# Substitutions in a minibinder against a Chlorobiales thioesterase superfamily protein

Target sequence: MRANIEHSKQMEQKVFSHTLRVKYADTDKMQFVYYGRYFEYFEAARNEMLREIGFEYKLLETLGVMLPVVAAHADYFSPAYYDDLLLIESRIQKLENVRLSISYELFEKGARKKLVQGYTTHAFINQNGRPTRPPKELLQKLESAR

Starting binder sequence: EFKLGPLLEVKAVLFYDPEIDRYVVIVQRFKENIDEEHDGYQPRSIDVKYYPGNAKGYKKALKYYKEFQ

Computed backbone of the complex, before any changes:
């Protein structure tokens, strides 16, 4: 069965996909995306990944958990331009007691030309601003999504 | 000089962001042979690190920042 063959490769990382179109407001005078905007694209992809896992940011807020960025990185290979359709693939890279690392690959969707790659590292913080362990349900979903 | 590696220009900034109460260090690395006449330094990479907005965080942020001076 084809589905069984695909699932038998359980060592394969899950990939979460998000598509967005570059708006004129995202670009500078030369009509390519300002490099700081790519972190906003990563954020959009991350938000969608969490929603697909069942733990969108709104739910995290009701559980008293925040997930601020503590480090971010991007490598820029080629620019994106106004009206480009971008495909962002996100992967959970590392899940530790109080830290989550997510990697991103950003492609021009048609040709799948890689334009940017990067990662973000986040800390789980309670309402008092202290590091906290993620809720067990979230941790299980994140582990299953690796 | 080969020991300086492939990166020709590195810019680092350290600042305090009061909205998030963090010290922030941003490191930008640029490609070789940037055309300075046309503005548009396009970084090859950007690295961002956040540190707590306290004395310990400043100390760590400054140490990282100084690696690029």

The target is a thioesterase superfamily protein from Chlorobiales, and the binder is a 69-residue miniprotein. All structures and outcomes here are computed predictions that have not been verified by measurement.

The binder's third strand pairs with a target strand. Backbone hydrogen bonds join binder Arg44, Ile46, Val48 and Tyr50 to target Tyr76, Ala74, Ala72 and Val70, respectively. Side chains alternate between the faces of a strand, so this pairing creates two environments. On one face, binder Ile46 and Val48 meet an aromatic patch formed by target Tyr35 and Phe39, both helical, and Tyr76. On the other, binder Ser45 and Asp47 meet the target's polar Asp75 and His73.

Each candidate is built from and compared with the reference, the best design so far. Initially, that is the starting binder.

## Arg44Phe and Ser45Phe

Together, Arg44Phe and Ser45Phe leave the design a far weaker binder in prediction. In the reference, Arg44 pairs its backbone with target Tyr76, and Ser45 rests against target Asp75. The candidate cannot be placed reliably on the target, so its contacts are unknown. Adjacent aromatic rings may crowd the strand pairing, though either substitution could be responsible.

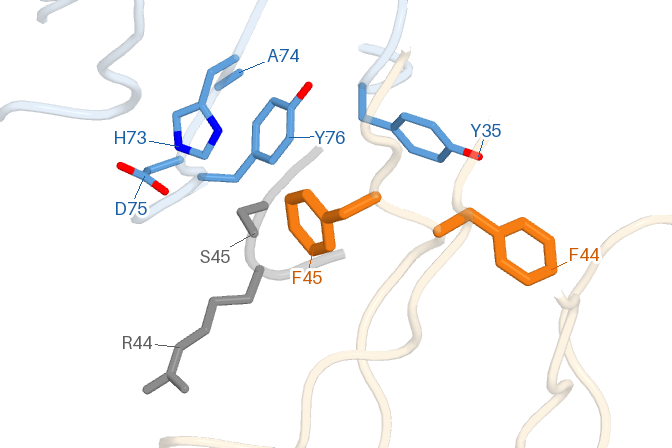
Arg44Phe and Ser45Phe laid onto the reference pose, with old side chains gray, new ones orange, and target residues, including Asp75 and Tyr76, blue. Only one of the repeated predictions is pictured each time, with dashes for its possible hydrogen bonds; the text follows the consensus of the predictions, so the two can differ.

## Gln28Thr and Ile46Pro

Gln28Thr with Ile46Pro makes predicted binding much weaker. Gln28, on the binder's second strand, hydrogen-bonds to target Tyr35, while Ile46 sits in the aromatic patch and pairs with target Ala74. No dependable bound structure emerges after the change. Proline lacks the amide hydrogen that strand pairing needs, making it a plausible cause, but its effect is not isolated.

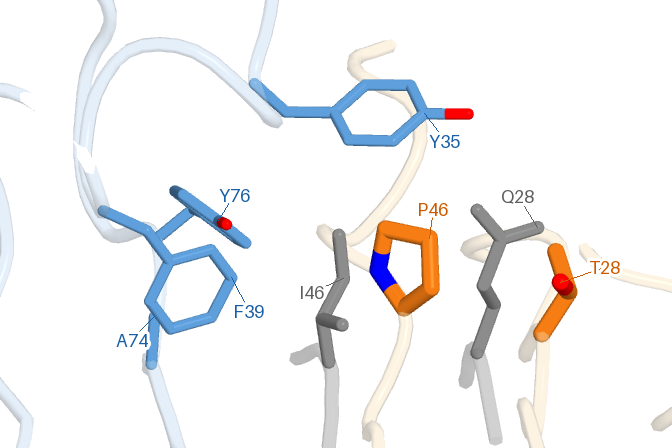
Ile46Pro and Gln28Thr on the reference pose, near target Tyr35, Phe39, Ala74 and Tyr76.

## Ser45Val and Tyr50Ile

With Ser45Val and Tyr50Ile, engagement with the target likely fades sharply. Binder Tyr50 normally lies against target Val69 and Val70, and isoleucine may cover them less well. Valine at 45 also brings a nonpolar group toward target Asp75. Both explanations are inferences, since the candidate finds no convincing placement.

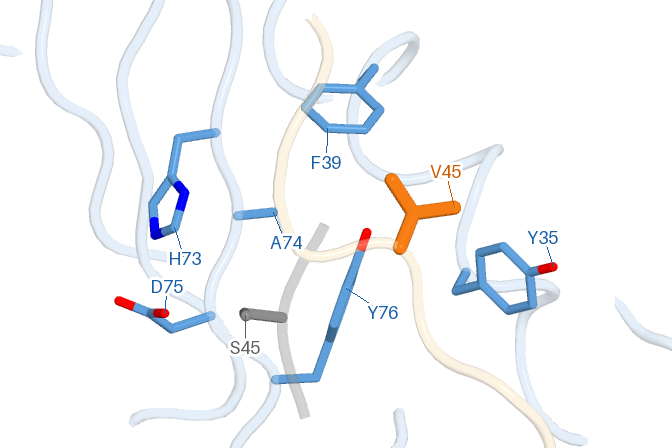
Ser45Val on the reference pose, beside target His73, Ala74, Asp75 and Tyr76.

## Ser45Leu

Ser45Leu alone leaves a far weaker predicted binder. The serine's contact with target Asp75 gives way to an uncertain binding arrangement, so changing this position is enough to unsettle the modelled interface. Leucine adds bulk and removes a hydroxyl, and either could matter beside a carboxylate that needs water or polar partners.

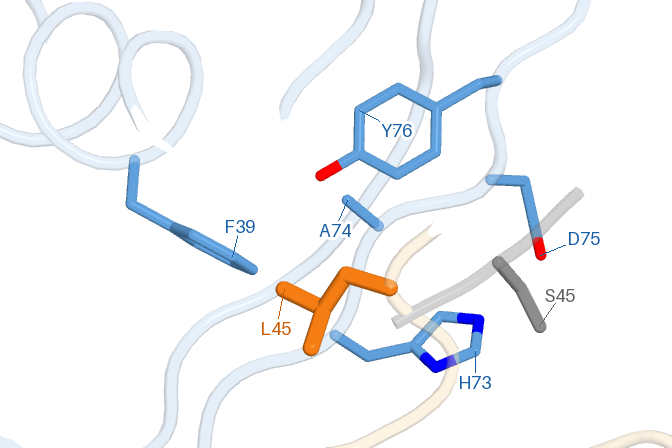
Ser45Leu on the reference pose, with target His73, Asp75 and Tyr76.

## Ser45Ala and Asp47Ala

Ser45Ala plus Asp47Ala makes modelled binding far weaker. These substitutions remove the hydroxyl near target Asp75 and the carboxylate that hydrogen-bonds to target His73, and no trustworthy complex results. Alanine is small, so lost polar interactions are a likelier explanation than crowding.

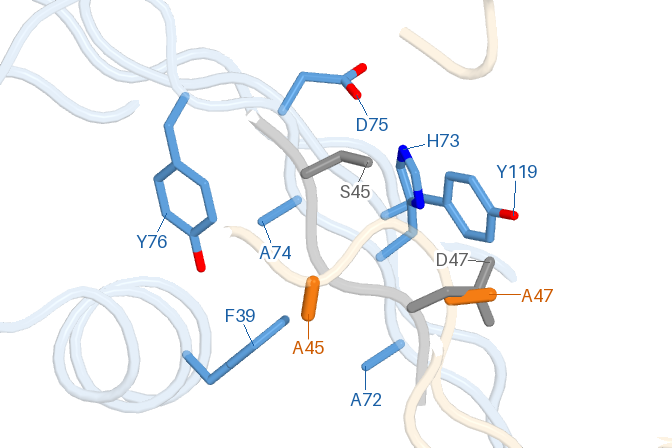
Ser45Ala and Asp47Ala on the reference pose, near target His73, Asp75 and Tyr119.

## Ser45Ile

The Ser45Ile candidate's engagement with the target likely falls steeply. Serine sits against target Asp75 in the reference, whereas the isoleucine version has no well-defined bound position. Isoleucine generally suits strands, which suggests that the difficulty lies in the local surroundings.

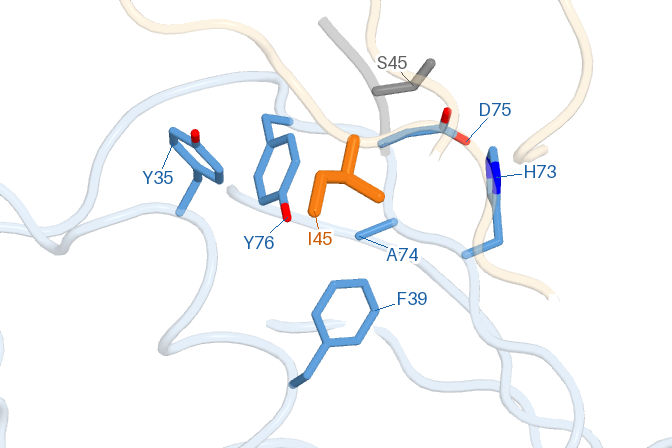
Ser45Ile on the reference pose, alongside target His73 through Tyr76.

## Gln28Ile and Ile46Asn

Gln28Ile and Ile46Asn are predicted to leave the design a much weaker binder. Isoleucine cannot reproduce the glutamine's hydrogen bond to target Tyr35, and asparagine would put a polar amide among the target's aromatic rings. Burying an amide without partners is costly, but the complex is too uncertain to show which change matters.

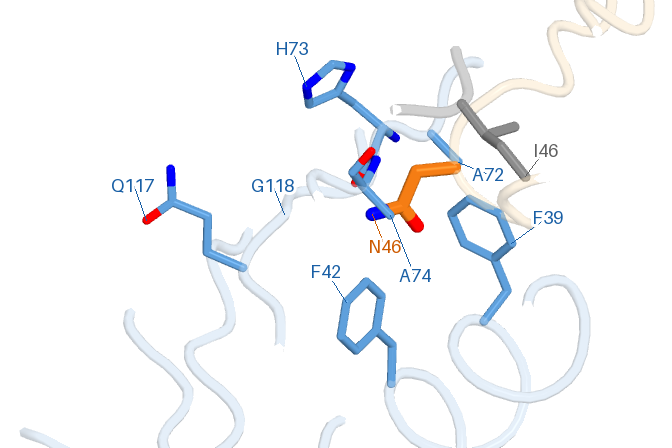
Ile46Asn on the reference pose, near target Phe39, Phe42, Ala72 and Ala74.

## Ser45Val and Asp47Tyr

Combining Ser45Val and Asp47Tyr makes expected binding far weaker. Compact polar side chains facing target Asp75 and His73 become larger and more hydrophobic, and the new contacts cannot be assigned with confidence. The result fits a preference for polar partners on this face.

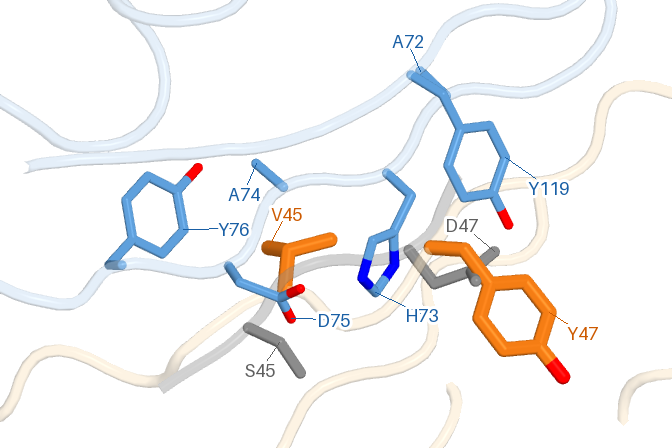
Ser45Val and Asp47Tyr on the reference pose, with target His73, Asp75 and Tyr119.

## Gln28Tyr and Ser45Ala

With Gln28Tyr and Ser45Ala, engagement likely fades greatly. The original binder residues contact target Tyr35 and Asp75, respectively, but the candidate does not dock reliably. A bulky ring at 28 or the missing hydroxyl at 45 could account for this. The starting binder is still the reference.

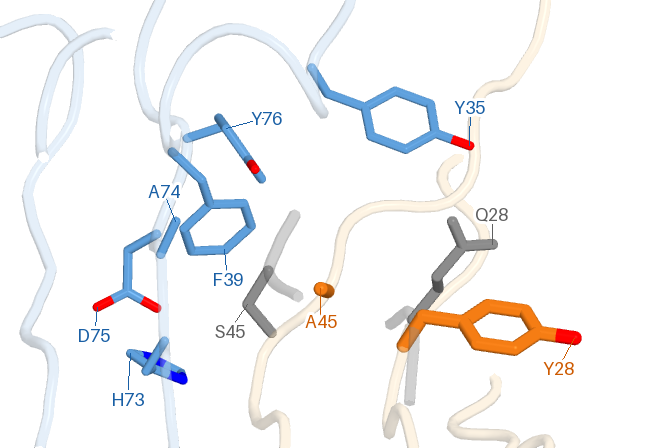
Ser45Ala and Gln28Tyr on the reference pose, near target Tyr35, Phe39 and Asp75.

## Ile46Val

Ile46Val leaves the design a stronger predicted binder, and this candidate becomes the reference. Valine retains isoleucine's packing against target Tyr35, Phe39 and Tyr76, along with its backbone hydrogen bonds to target His73 and Ala74. Nearby, binder Ser45 eases away from target Asp75.

Valine is still branched and hydrophobic but is one carbon smaller, so it may fit the patch more comfortably. The contacts alone do not explain the gain.

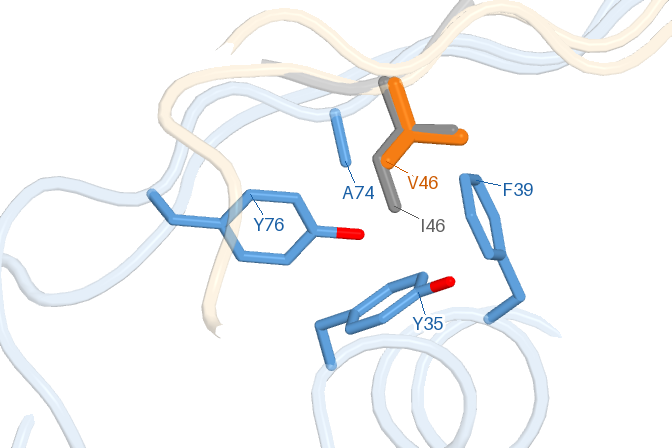
Ile46Val among target Tyr35, Phe39, Ala74 and Tyr76.

## Asp39Pro

Asp39Pro makes predicted binding essentially no different, so the reference stands. Neither residue at this binder loop position touches the target consistently. Binder Gln42 loses its contact with target Phe32, apparently at little cost.

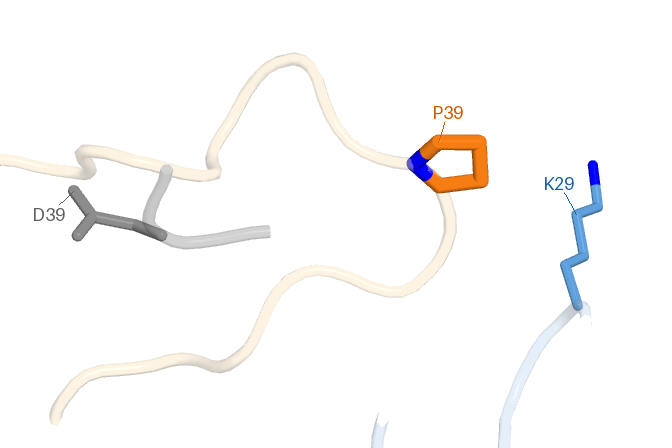
Asp39Pro with target Lys29, the old binder laid onto the new pose.

## Glu36Asn

The Glu36Asn candidate's engagement likely drops sharply. Neither glutamate nor asparagine has a lasting target contact from this binder loop, yet interactions disappear elsewhere: binder Gln42 leaves target Phe32, binder Pro43 leaves target Tyr76, and binder Asp47 loses its hydrogen bond to target His73. An indirect effect on loop shape is possible, though the cause is unclear.

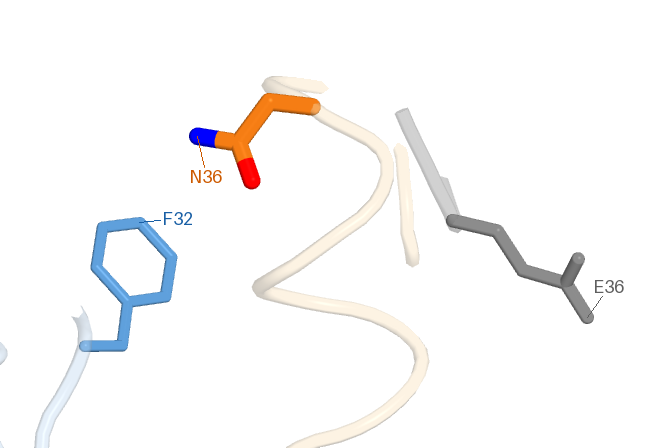
Glu36Asn with target Phe32, the old binder laid onto the new pose.

## Ser45Val

Ser45Val by itself leaves a far weaker binder in the model. In the Val46 reference, Ser45 only grazes target His73 through Tyr76, yet with valine there is no credible bound arrangement. Even a modest nonpolar branch seems unwelcome here, and a lightly contacting residue can still be hard to replace.

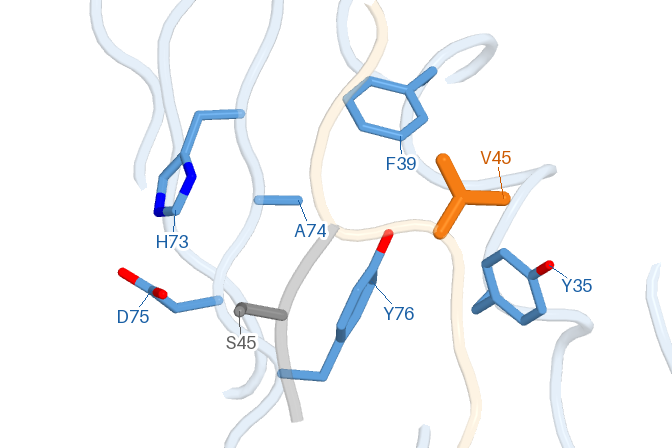
Ser45Val on the reference pose, next to target His73 through Tyr76.

## Phe2Pro and Pro43Ile

Phe2Pro with Pro43Ile makes predicted binding stronger, and both join Val46 in the new reference. Binder Phe2 has no stable target contact, whereas Pro2 lies against target Phe77 and Lys114. At binder position 43, proline's contacts with target Tyr35 and Tyr76 give way to isoleucine's with Phe77.

Elsewhere, binder Leu4 reaches target Asp75, and binder Glu1 forms a salt bridge with target Lys114 while approaching the like-charged target Glu105. The binder gives up Gln28's hydrogen bond to target Tyr35 and the packing of its Gln42 and Asp47 against target Phe32 and His73. Nonpolar cover for Phe77 and the salt bridge plausibly outweigh these costs, but the gain belongs to the pair of substitutions.

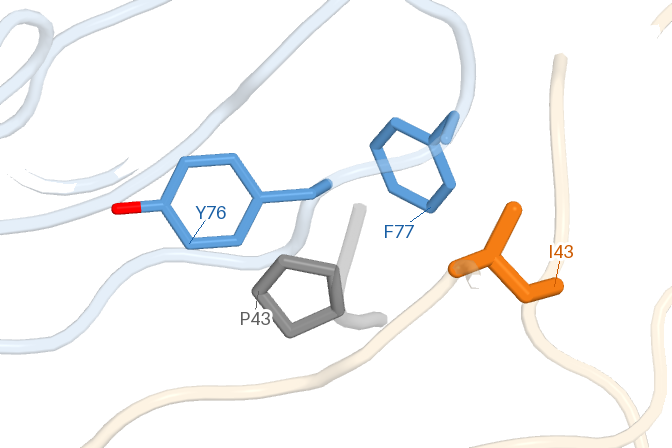
Pro43Ile near target Tyr76 and Phe77, the old binder laid onto the new pose.

## Ser45Trp

The Ser45Trp candidate's engagement likely fades a great deal. In this reference, Ser45 hydrogen-bonds to target Asp75. Tryptophan instead presses against target His73 and Asp75, while binder Glu1 moves away from target Lys114 and Glu105, and binder Pro2 loses target Phe77. The large ring seems a poor exchange for the hydrogen bond and may displace the binder's N-terminus.

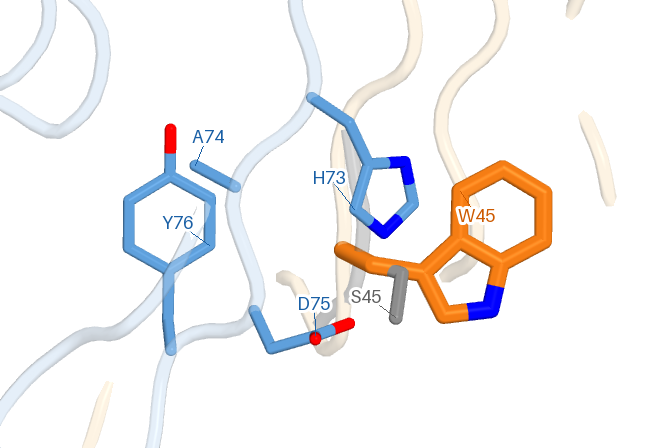
Ser45Trp beside target His73, Ala74, Asp75 and Tyr76.

## Pro2Phe

Pro2Phe leaves the design a weaker predicted binder, so Pro2 stays. The restored phenylalanine does not keep proline's contacts with target Phe77 and Lys114. Binder Glu1 again parts from target Lys114 and Glu105, and binder His38 loses target Ser78, although Ile43 gains target Tyr35.

This reversal isolates a benefit of Pro2 when Ile43 is present, perhaps because its compact, rigid ring seats the N-terminus. Whether Ile43 helps on its own remains untested.

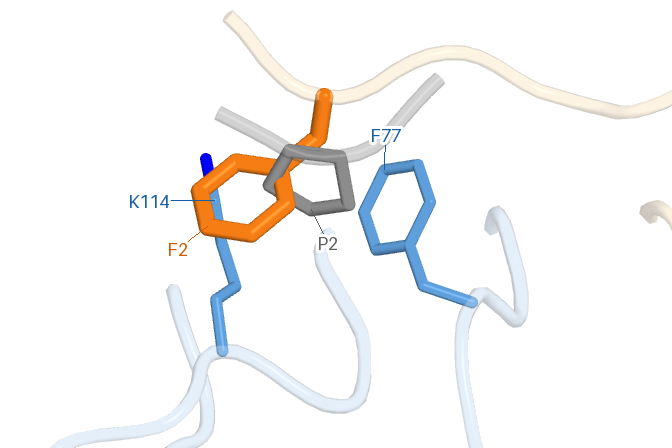
Pro2Phe near target Phe77 and Lys114.

## The resulting design and what the target favors

The best design carries Phe2Pro, Pro43Ile and Ile46Val. It is predicted to bind far better than the start, with a confidently modelled interface.

Final sequence: EPKLGPLLEVKAVLFYDPEIDRYVVIVQRFKENIDEEHDGYQIRSVDVKYYPGNAKGYKKALKYYKEFQ

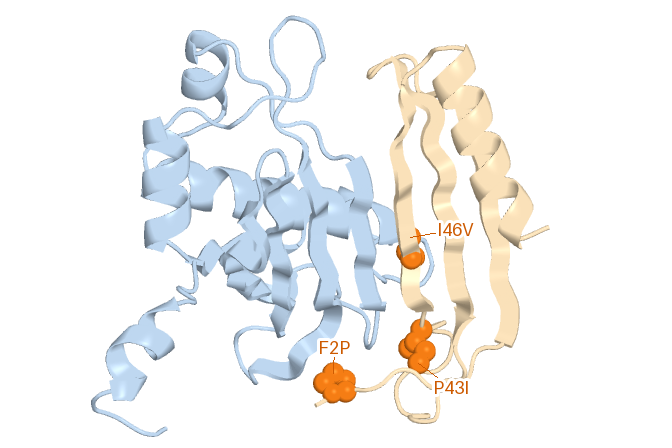
The final complex, with the target pale blue, the binder pale orange, and the side chains that differ from the start as orange spheres.

The predictions favor a binder strand whose backbone pairs with the target at binder positions 44, 46, 48 and 50. Its hydrophobic face places Val46 against target Phe39 and Tyr76, Val48 against target Phe39, and Tyr50 against target Val69 and Val70. At 46, valine is preferred to isoleucine. The opposite face favors compact hydrogen-bonding partners: Ser45 for target Asp75 and, less directly tested, Asp47 for target His73.

Beyond the strand, the favored design gathers Pro2, Leu4 and Ile43 around target Phe77 and pairs Glu1 with target Lys114. The predictions argue most clearly against larger nonpolar or aromatic residues at binder position 45, and also against Glu36Asn and phenylalanine at 2. They suggest avoiding proline or asparagine at 46 too, although each appears only alongside another substitution.